# A nanobody against an Oceanicaulis response regulator

The target is a response regulator from an unclassified Oceanicaulis, or possibly one domain of it.

Target sequence: MTQSILFVEDDATDRMFLKLSLDDSNLDVEASYCEDGVQALEYLRSHEPPDLIVTDLSMPGMDGVELTQTLKSDESYCGIPVLMLSTSNNRSDVRRFYGKAGNAYIRKPDSPDGYQMVLSEISRFWFSVAESGA

Starting nanobody, numbered sequentially along the chain: EVQLVESGGGLVQTGGSLRLSCTASGSISSFRIMGWYRQVPGTQYELVAGITRGGSIDYEDSVKGRFTISRDNAKNTLYLQMNSLKPEDTGMYYCAGLPRGSESFSWGQGTQVTVSS

The predicted pose of the binder on its target:
């Protein structure tokens, strides 16, 4: 069964790096892309829930921590792993995310090969090793 | 080192169209990702449109529905079709790409697009 990931990322360059990384991989993943937390919530109301959600922190409107809190408070979505992919390694941001029941905070890589490695590792862990509530 | 050369910029009225071309000195099929970036006066550089080797495409939000990126591997050329141009689209447009085996983007010299009201 093909696994699904919802990416919530407002920066077109970062979305292109995610797309490149999936194109270069042999991962059997169906990816969808939203540009902010509000769009992500609208997407979730109109589609089958994804197996994994990967969100950026800094986004217009609803940011990634607010999105995480909203998802983890909703019985329909609280079982879906929510990962943060952010340029910030600020301890306050990391602690805020985990304090809202976020599942993993990942620093954005600074290269396309780094993105490919991250996607491979999160797919291997969350789709092959971890048991999720999704 | 692969060189990228842009063409097709110019002066156009609001609502008009332009087609930008980017020709590579090597094969464009060897780029993992290619795209168009712009610098609007007083702003940072921003990705306008990008295309991966696998054909995945994305656009900056303000150009969606108006601009179309495409490539022609046989002509070794990347295109940006720009329709319904606005004064806010005025800026220097750059072709850029990430060659296979490199961690650094190759950049063209840019072509000026000016949209008059």
């Amino acid at each position: 069964m093909t696994q699904s990931i919802l990416f919530v990322e407002d920066d077109a360059t970062d979305r292109m790096f995610l797309k490149l990384s999936l194109d270069d991989s042999n991962l059997d993943v169906e990816a969808s892309y939203c540009e902010d937390g509000v769009q992500a919530l609208e997407y979730l109301r109109s589609h089958e829930p994804p197996d994994l959600i990967v969100t950026d922190l800094s986004m217009p409107g609803m940011d990634g921590v607010e999105l995480t809190q909203t998802l983890k408070s909703d019985e329909s979505y609280c079982g879906i792993p929510v990962l943060m992919l952010s340029t910030s390694n600020n301890r306050s941001d990391v602690r805020r995310f985990y304090g809202k029941a976020g599942n993993a905070y990942i620093r954005k890589p600074d290269s396309p090969d780094g993105y490919q490695m991250v996607l491979s590792e999160i797919s291997r862990f969350w789709f092959s090793v971890a048991e999720s509530g999704a | 080192e692969v060189q990228l050369v842009e063409s097709g910029g110019g002066l156009v009225q609001t609502g008009g169209s332009l087609r930008l071309s980017c020709t590579a000195s090597g094969s464009i099929s060897s780029f993992r990702i290619m795209g168009w970036y712009r610098q609007v006066p007083g702003t940072q550089y921003e990705l306008v449109a990008g295309i991966t080797r696998g054909g995945s495409i994305d656009y900056e939000d303000s150009v969606k529905g108006r601009f179309t990126i495409s490539r022609d591997n046989a002509k070794n050329t990347l295109y940006l079709q720009m329709n319904s141009l606005k004064p806010e689209d005025t800026g220097m447009y750059y072709c850029a790409g990430l060659p296979r085996g490199s961690e650094s983007f190759s950049w063209g010299q840019g072509t000026q697009v000016t949209v008059s009201s």

All structures and binding outcomes here are computed predictions, not measurements.

## CDR2 and CDR1 along the target helix

With leucine in place of Ile57, in the nanobody's CDR2, predicted binding is stronger. Either residue hydrogen-bonds to target Lys19 through its backbone, so any side-chain effect is probably indirect. Nearby, binder Ile33 reaches target Phe17 and binder Tyr37 bonds to target Thr13, while binder Tyr59 loses its backbone bond to target Arg15. This mutant becomes the current lead.

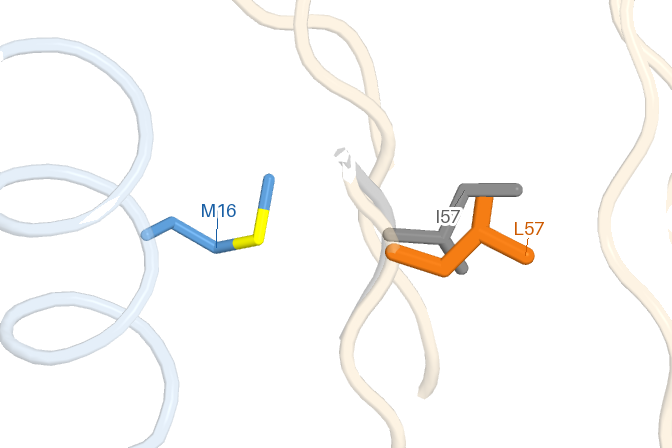
Leucine in place of Ile57 near target Met16, with the old side chain gray, the new one orange and the target blue. The close-ups each come from a single predicted structure, whose polar contacts are dashed; the text counts only contacts that most of the models share.

Valine in place of Thr52, also in CDR2, ranks lower and is dropped. Threonine lies against target Lys19 and Leu20 and hydrogen-bonds to Asp23. Valine touches Met16, Leu20 and Asp23 but has no hydroxyl, and the missing bond may be the cost in this setting.

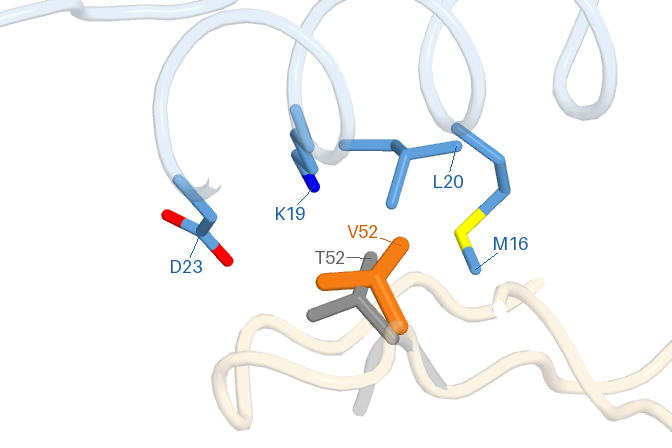
Valine in place of Thr52, with target Met16, Lys19, Leu20 and Asp23.

Methionine in place of Ile33, in CDR1, is predicted to strengthen binding. Both side chains meet the target's hydrophobic patch of Met16, Phe17 and Leu20, which flexible methionine may fit more comfortably. Binder Leu47 picks up Met16, although some polar contacts lapse, including the salt bridge from binder Arg53 to target Asp24. Met33 joins the lead.

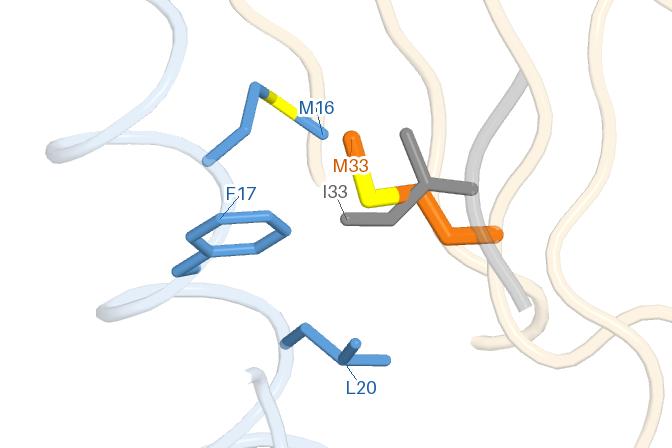
Methionine in place of Ile33, with target Met16, Phe17 and Leu20.

With histidine in place of Thr52, predicted binding is much weaker. Threonine sits against target Leu20 and bonds to Asp23, whereas the mutant cannot be placed reliably on the target. The ring is plausibly too bulky for this site, and threonine stays.

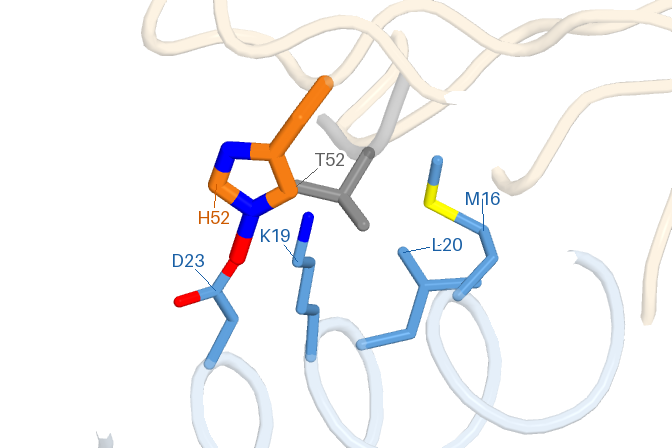
Histidine in place of Thr52, with target Met16, Lys19, Leu20 and Asp23.

## CDR3 and the neighbouring loops

A mutant combining valine in place of Thr52 with tryptophan in place of Glu103, in CDR3, ranks higher. Glu103 holds a negative charge beside target Asp113. Tryptophan removes that repulsion and spreads its ring over Pro112, Asp113 and Gln116. Val52 trades the hydrogen bond to target Asp23 for nonpolar contact with Lys19, Leu20 and Asp23, and binder Gly54 now bonds to Asp23 through its backbone. Since valine alone ranked lower on an earlier lead, tryptophan is the likelier source of the gain, though it is not tested separately. Both are carried forward.

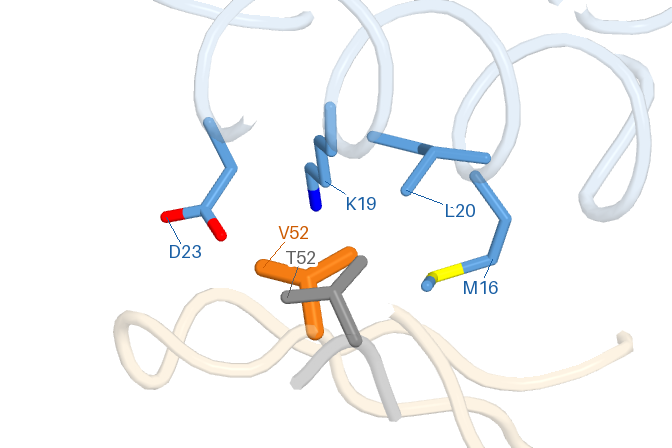
Valine in place of Thr52, with target Met16, Lys19, Leu20 and Asp23.

Leucine in place of Arg32 (CDR1), together with serine in place of Gly50 (CDR2), is predicted to weaken binding sharply. In the lead, Arg32 forms a salt bridge with target Asp24 and Gly50 just grazes Met16. The mutant has no dependable modelled complex. Loss of the charge pair or crowding by serine could be responsible, and neither mutation is kept.

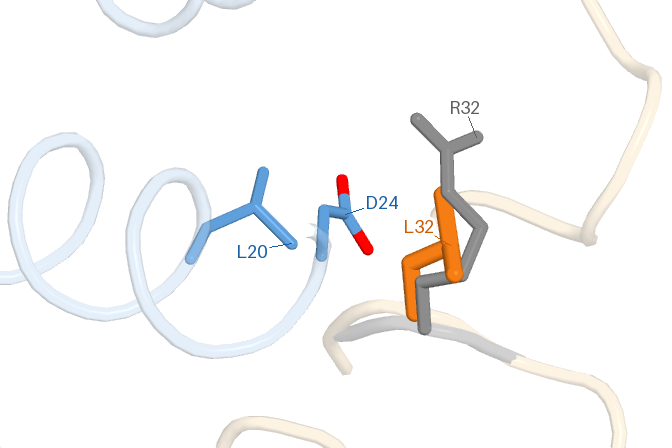
Leucine in place of Arg32, laid onto the earlier design's pose, with target Leu20 and Asp24.

Tyrosine in place of Phe105, in CDR3, leaves predicted binding about the same. Phenylalanine rests against target Phe17, while tyrosine makes only glancing contact. The added hydroxyl brings no evident benefit, so the lead retains Phe105.

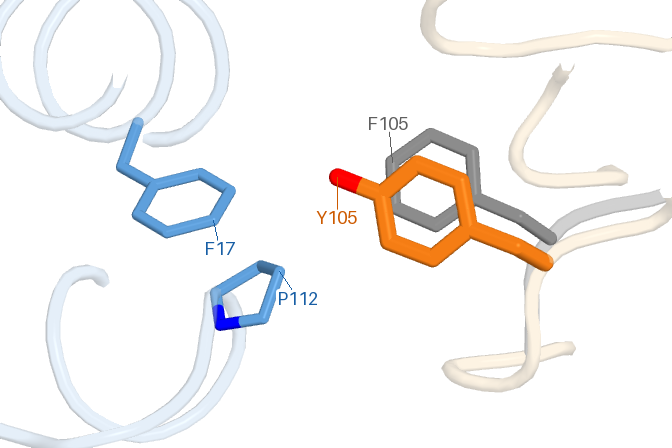
Tyrosine in place of Phe105, with target Phe17 and Pro112.

## The CDR2 strand and its surroundings

Alanine in place of Asp58 ranks far lower. This CDR2 aspartate lies against target Arg15 and Met16 and forms salt bridges with both Arg15 and Lys19. Alanine can make neither bridge, and the predicted binding arrangement becomes uncertain. As the only mutation here, it points to Asp58 as an anchor, and the aspartate stays.

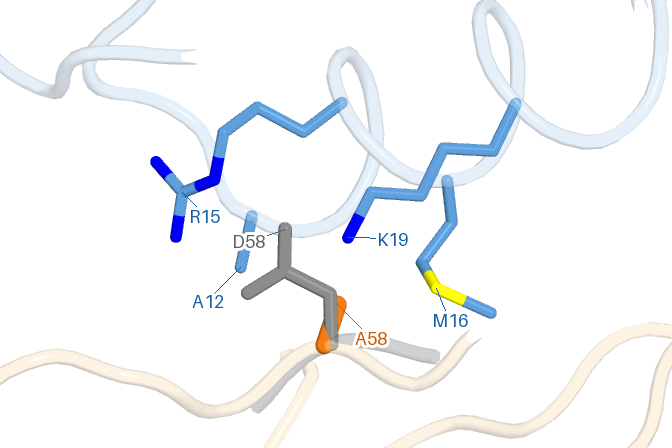
Alanine in place of Asp58, with target Ala12, Arg15, Met16 and Lys19.

Predicted binding is much weaker with serine in place of Ile51, tyrosine in place of Leu57 and tyrosine in place of Leu98 (CDR3). In the lead, Ile51 and Leu98 only brush target Met16 and Leu20, respectively, and Leu57 bonds to Lys19 through its backbone. No trustworthy complex emerges for the mutant. Serine may undermine the support beneath CDR2, or the rings may not fit. The causes cannot be separated, and all three are discarded.

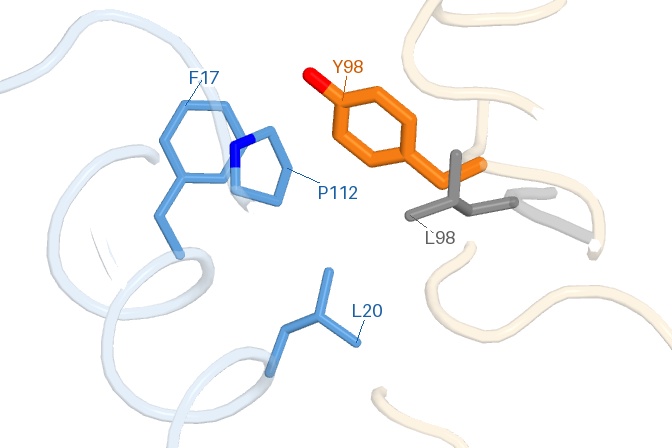
Tyrosine in place of Leu98, with target Phe17, Leu20 and Pro112.

Valine in place of Leu57 ranks about level with the current lead. The backbone bond to target Lys19 persists, as it does with isoleucine. The contacts do not explain why leucine outranks isoleucine yet matches valine. Leu57 remains.

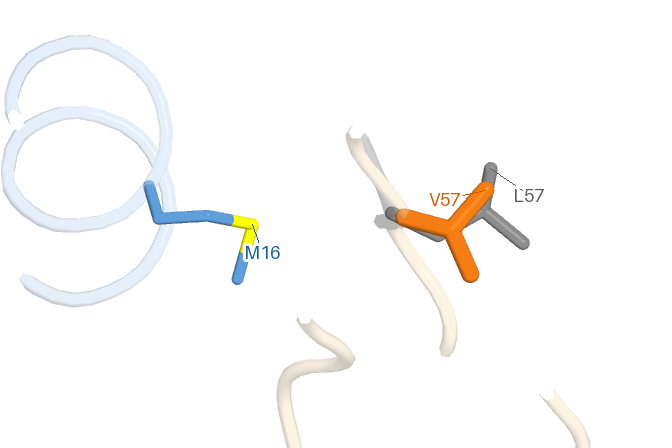
Valine in place of Leu57, near target Met16.

Lysine in place of Arg32, threonine in place of Ser56 and phenylalanine in place of Leu57 together rank far lower. Lysine keeps the positive charge but lies on target Leu20, without arginine's salt bridge to Asp24. Positions 56 and 57 keep their contacts with target Lys19, while binder Val52 loses its own. The missing bridge is a reasonable suspect, though not an isolated one, and the lead is unchanged.

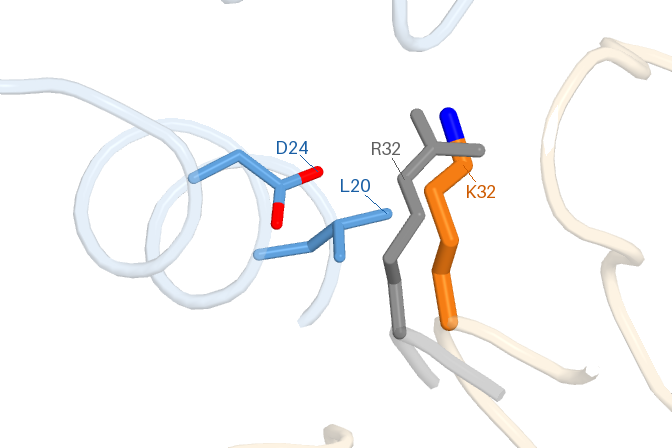
Lysine in place of Arg32, with target Leu20 and Asp24.

## The loop tips

Predicted binding is stronger with arginine in place of Gly54 (CDR2), isoleucine in place of Leu98 and glutamate in place of Ser104 (both CDR3). Arg54 preserves the backbone bond to target Asp23 and adds side-chain contact with it. Ile98 settles against target Pro112, where leucine only skimmed Leu20. Position 104 has no persistent target contact before or after. Binder Arg53 also gains a backbone bond to Asp23, and Trp103 extends to Leu20. Closer packing by both loops may explain the gain, but no single mutation can be credited. All three enter the lead.

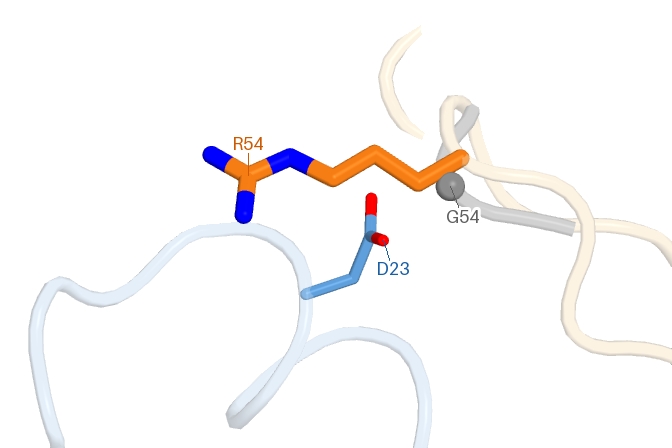
Arginine in place of Gly54, with target Asp23.

## Facing the target's Arg15 and Lys19

Aspartate in place of Ser56 makes little difference to predicted binding. It keeps serine's contact with target Lys19 and adds a salt bridge. That lysine already pairs with binder Asp58, so a second acid may barely repay the cost of shedding its water. Ser56 is retained.

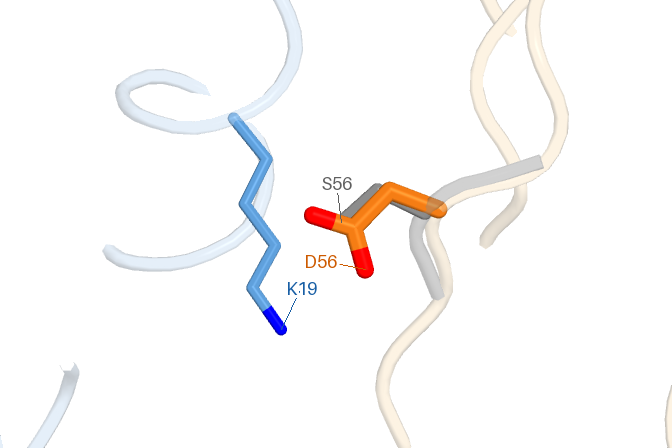
Aspartate in place of Ser56, with target Lys19.

A mutant with asparagine in place of Asp58 and histidine in place of Trp103 ranks far lower. Asparagine hydrogen-bonds to target Arg15, Lys19 and the Ala12 backbone, but cannot form aspartate's salt bridges. Histidine bonds to target Asp113 while giving up tryptophan's broad coverage of Leu20, Pro112, Asp113 and Gln116. Either loss could matter, and new salt bridges from binder Arg54 and Asp61 do not compensate. Both mutations are dropped.

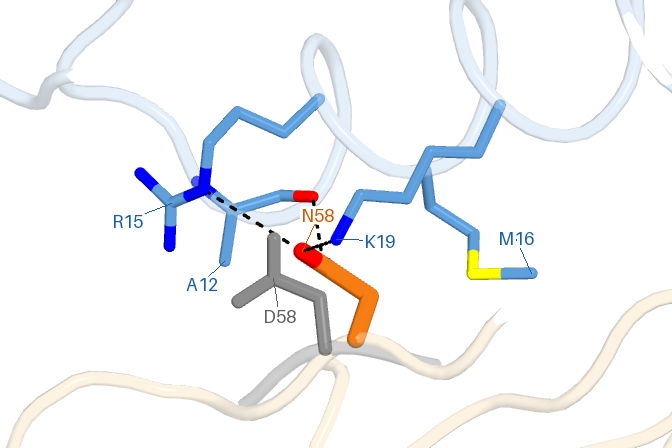
Asparagine in place of Asp58, with target Ala12, Arg15, Met16 and Lys19.

Glycine in place of Arg54, glutamate in place of Asp58 and arginine in place of Trp103 are jointly predicted to weaken binding greatly. Glycine almost loses touch with target Asp23, as binder Val52 and Arg53 also give up their contacts there. Arg103 exchanges the ring's packing for a salt bridge with target Asp110. Glu58 still bridges to Arg15 and Lys19, so the losses at the other two sites are the more visible explanation, though its extra length may also matter. The lead stands.

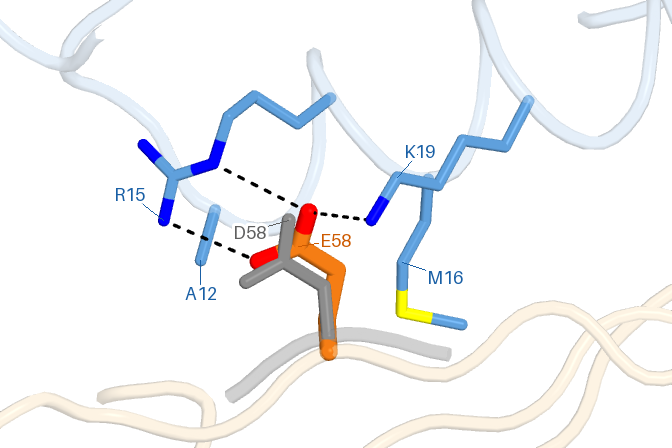
Glutamate in place of Asp58, with target Ala12, Arg15, Met16 and Lys19.

With arginine in place of Ser56, predicted binding is far weaker. Like serine, arginine touches target Lys19, but it brings a positive charge where neutral and acidic residues are tolerated. Repulsion is a plausible cause. Binder Trp103 also loses target Leu20, although Arg54 gains a salt bridge with Asp23. Serine stays.

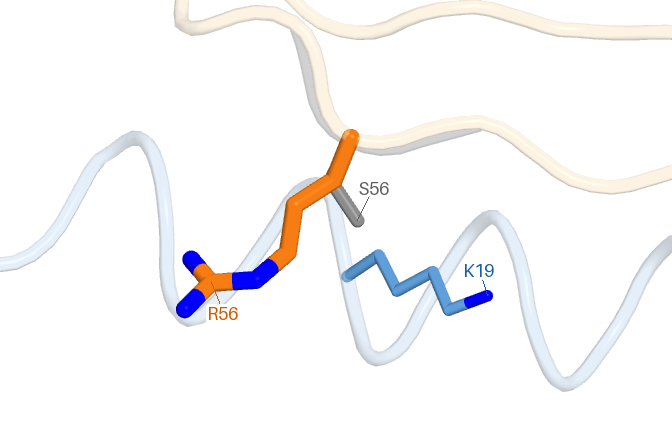
Arginine in place of Ser56, with target Lys19.

## The whole interface

The best design carries Met33, Val52, Arg54, Leu57, Ile98, Trp103 and Glu104. It ranks far higher than the starting nanobody, and its interface is predicted with confidence.

Final sequence: EVQLVESGGGLVQTGGSLRLSCTASGSISSFRMMGWYRQVPGTQYELVAGIVRRGSLDYEDSVKGRFTISRDNAKNTLYLQMNSLKPEDTGMYYCAGIPRGSWEFSWGQGTQVTVSS

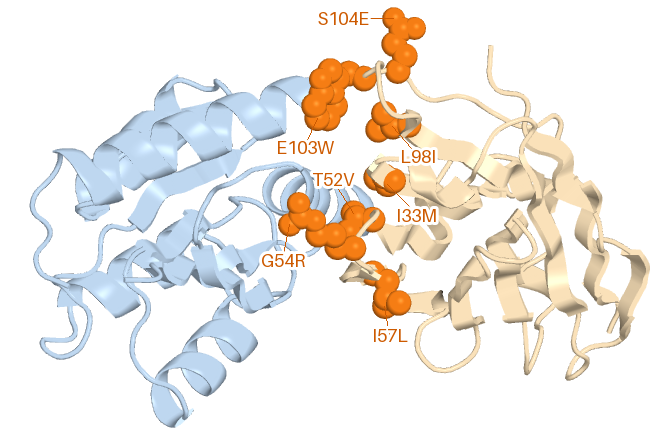
The final complex, with the target pale blue, the binder pale orange and side chains that differ from the start as orange spheres.

The predictions favor a binder that covers the target's helical hydrophobic patch and matches the charges around it. Binder Met33 lies across Met16, Phe17 and Leu20, flanked by Leu47 and an aromatic residue at 105. Position 52 suits a compact side chain, with valine retained only in company with Trp103. That large ring, alongside Ile98, covers the target's Pro112 region.

Among the polar contacts, the clearest preference is for aspartate at binder position 58, facing target Arg15 and Lys19. Arginine at 32, paired with target Asp24, also appears worth keeping, although it is changed only in combinations. CDR2 supplies backbone bonds to target Arg15, Lys19 and Asp23, with leucine or valine serving equally at 57.

The predictions disfavor histidine at 52, arginine at 56 and removal of the acid at 58. Less directly, they argue against a charged or smaller polar residue at 103. An added salt bridge does not by itself ensure stronger predicted binding.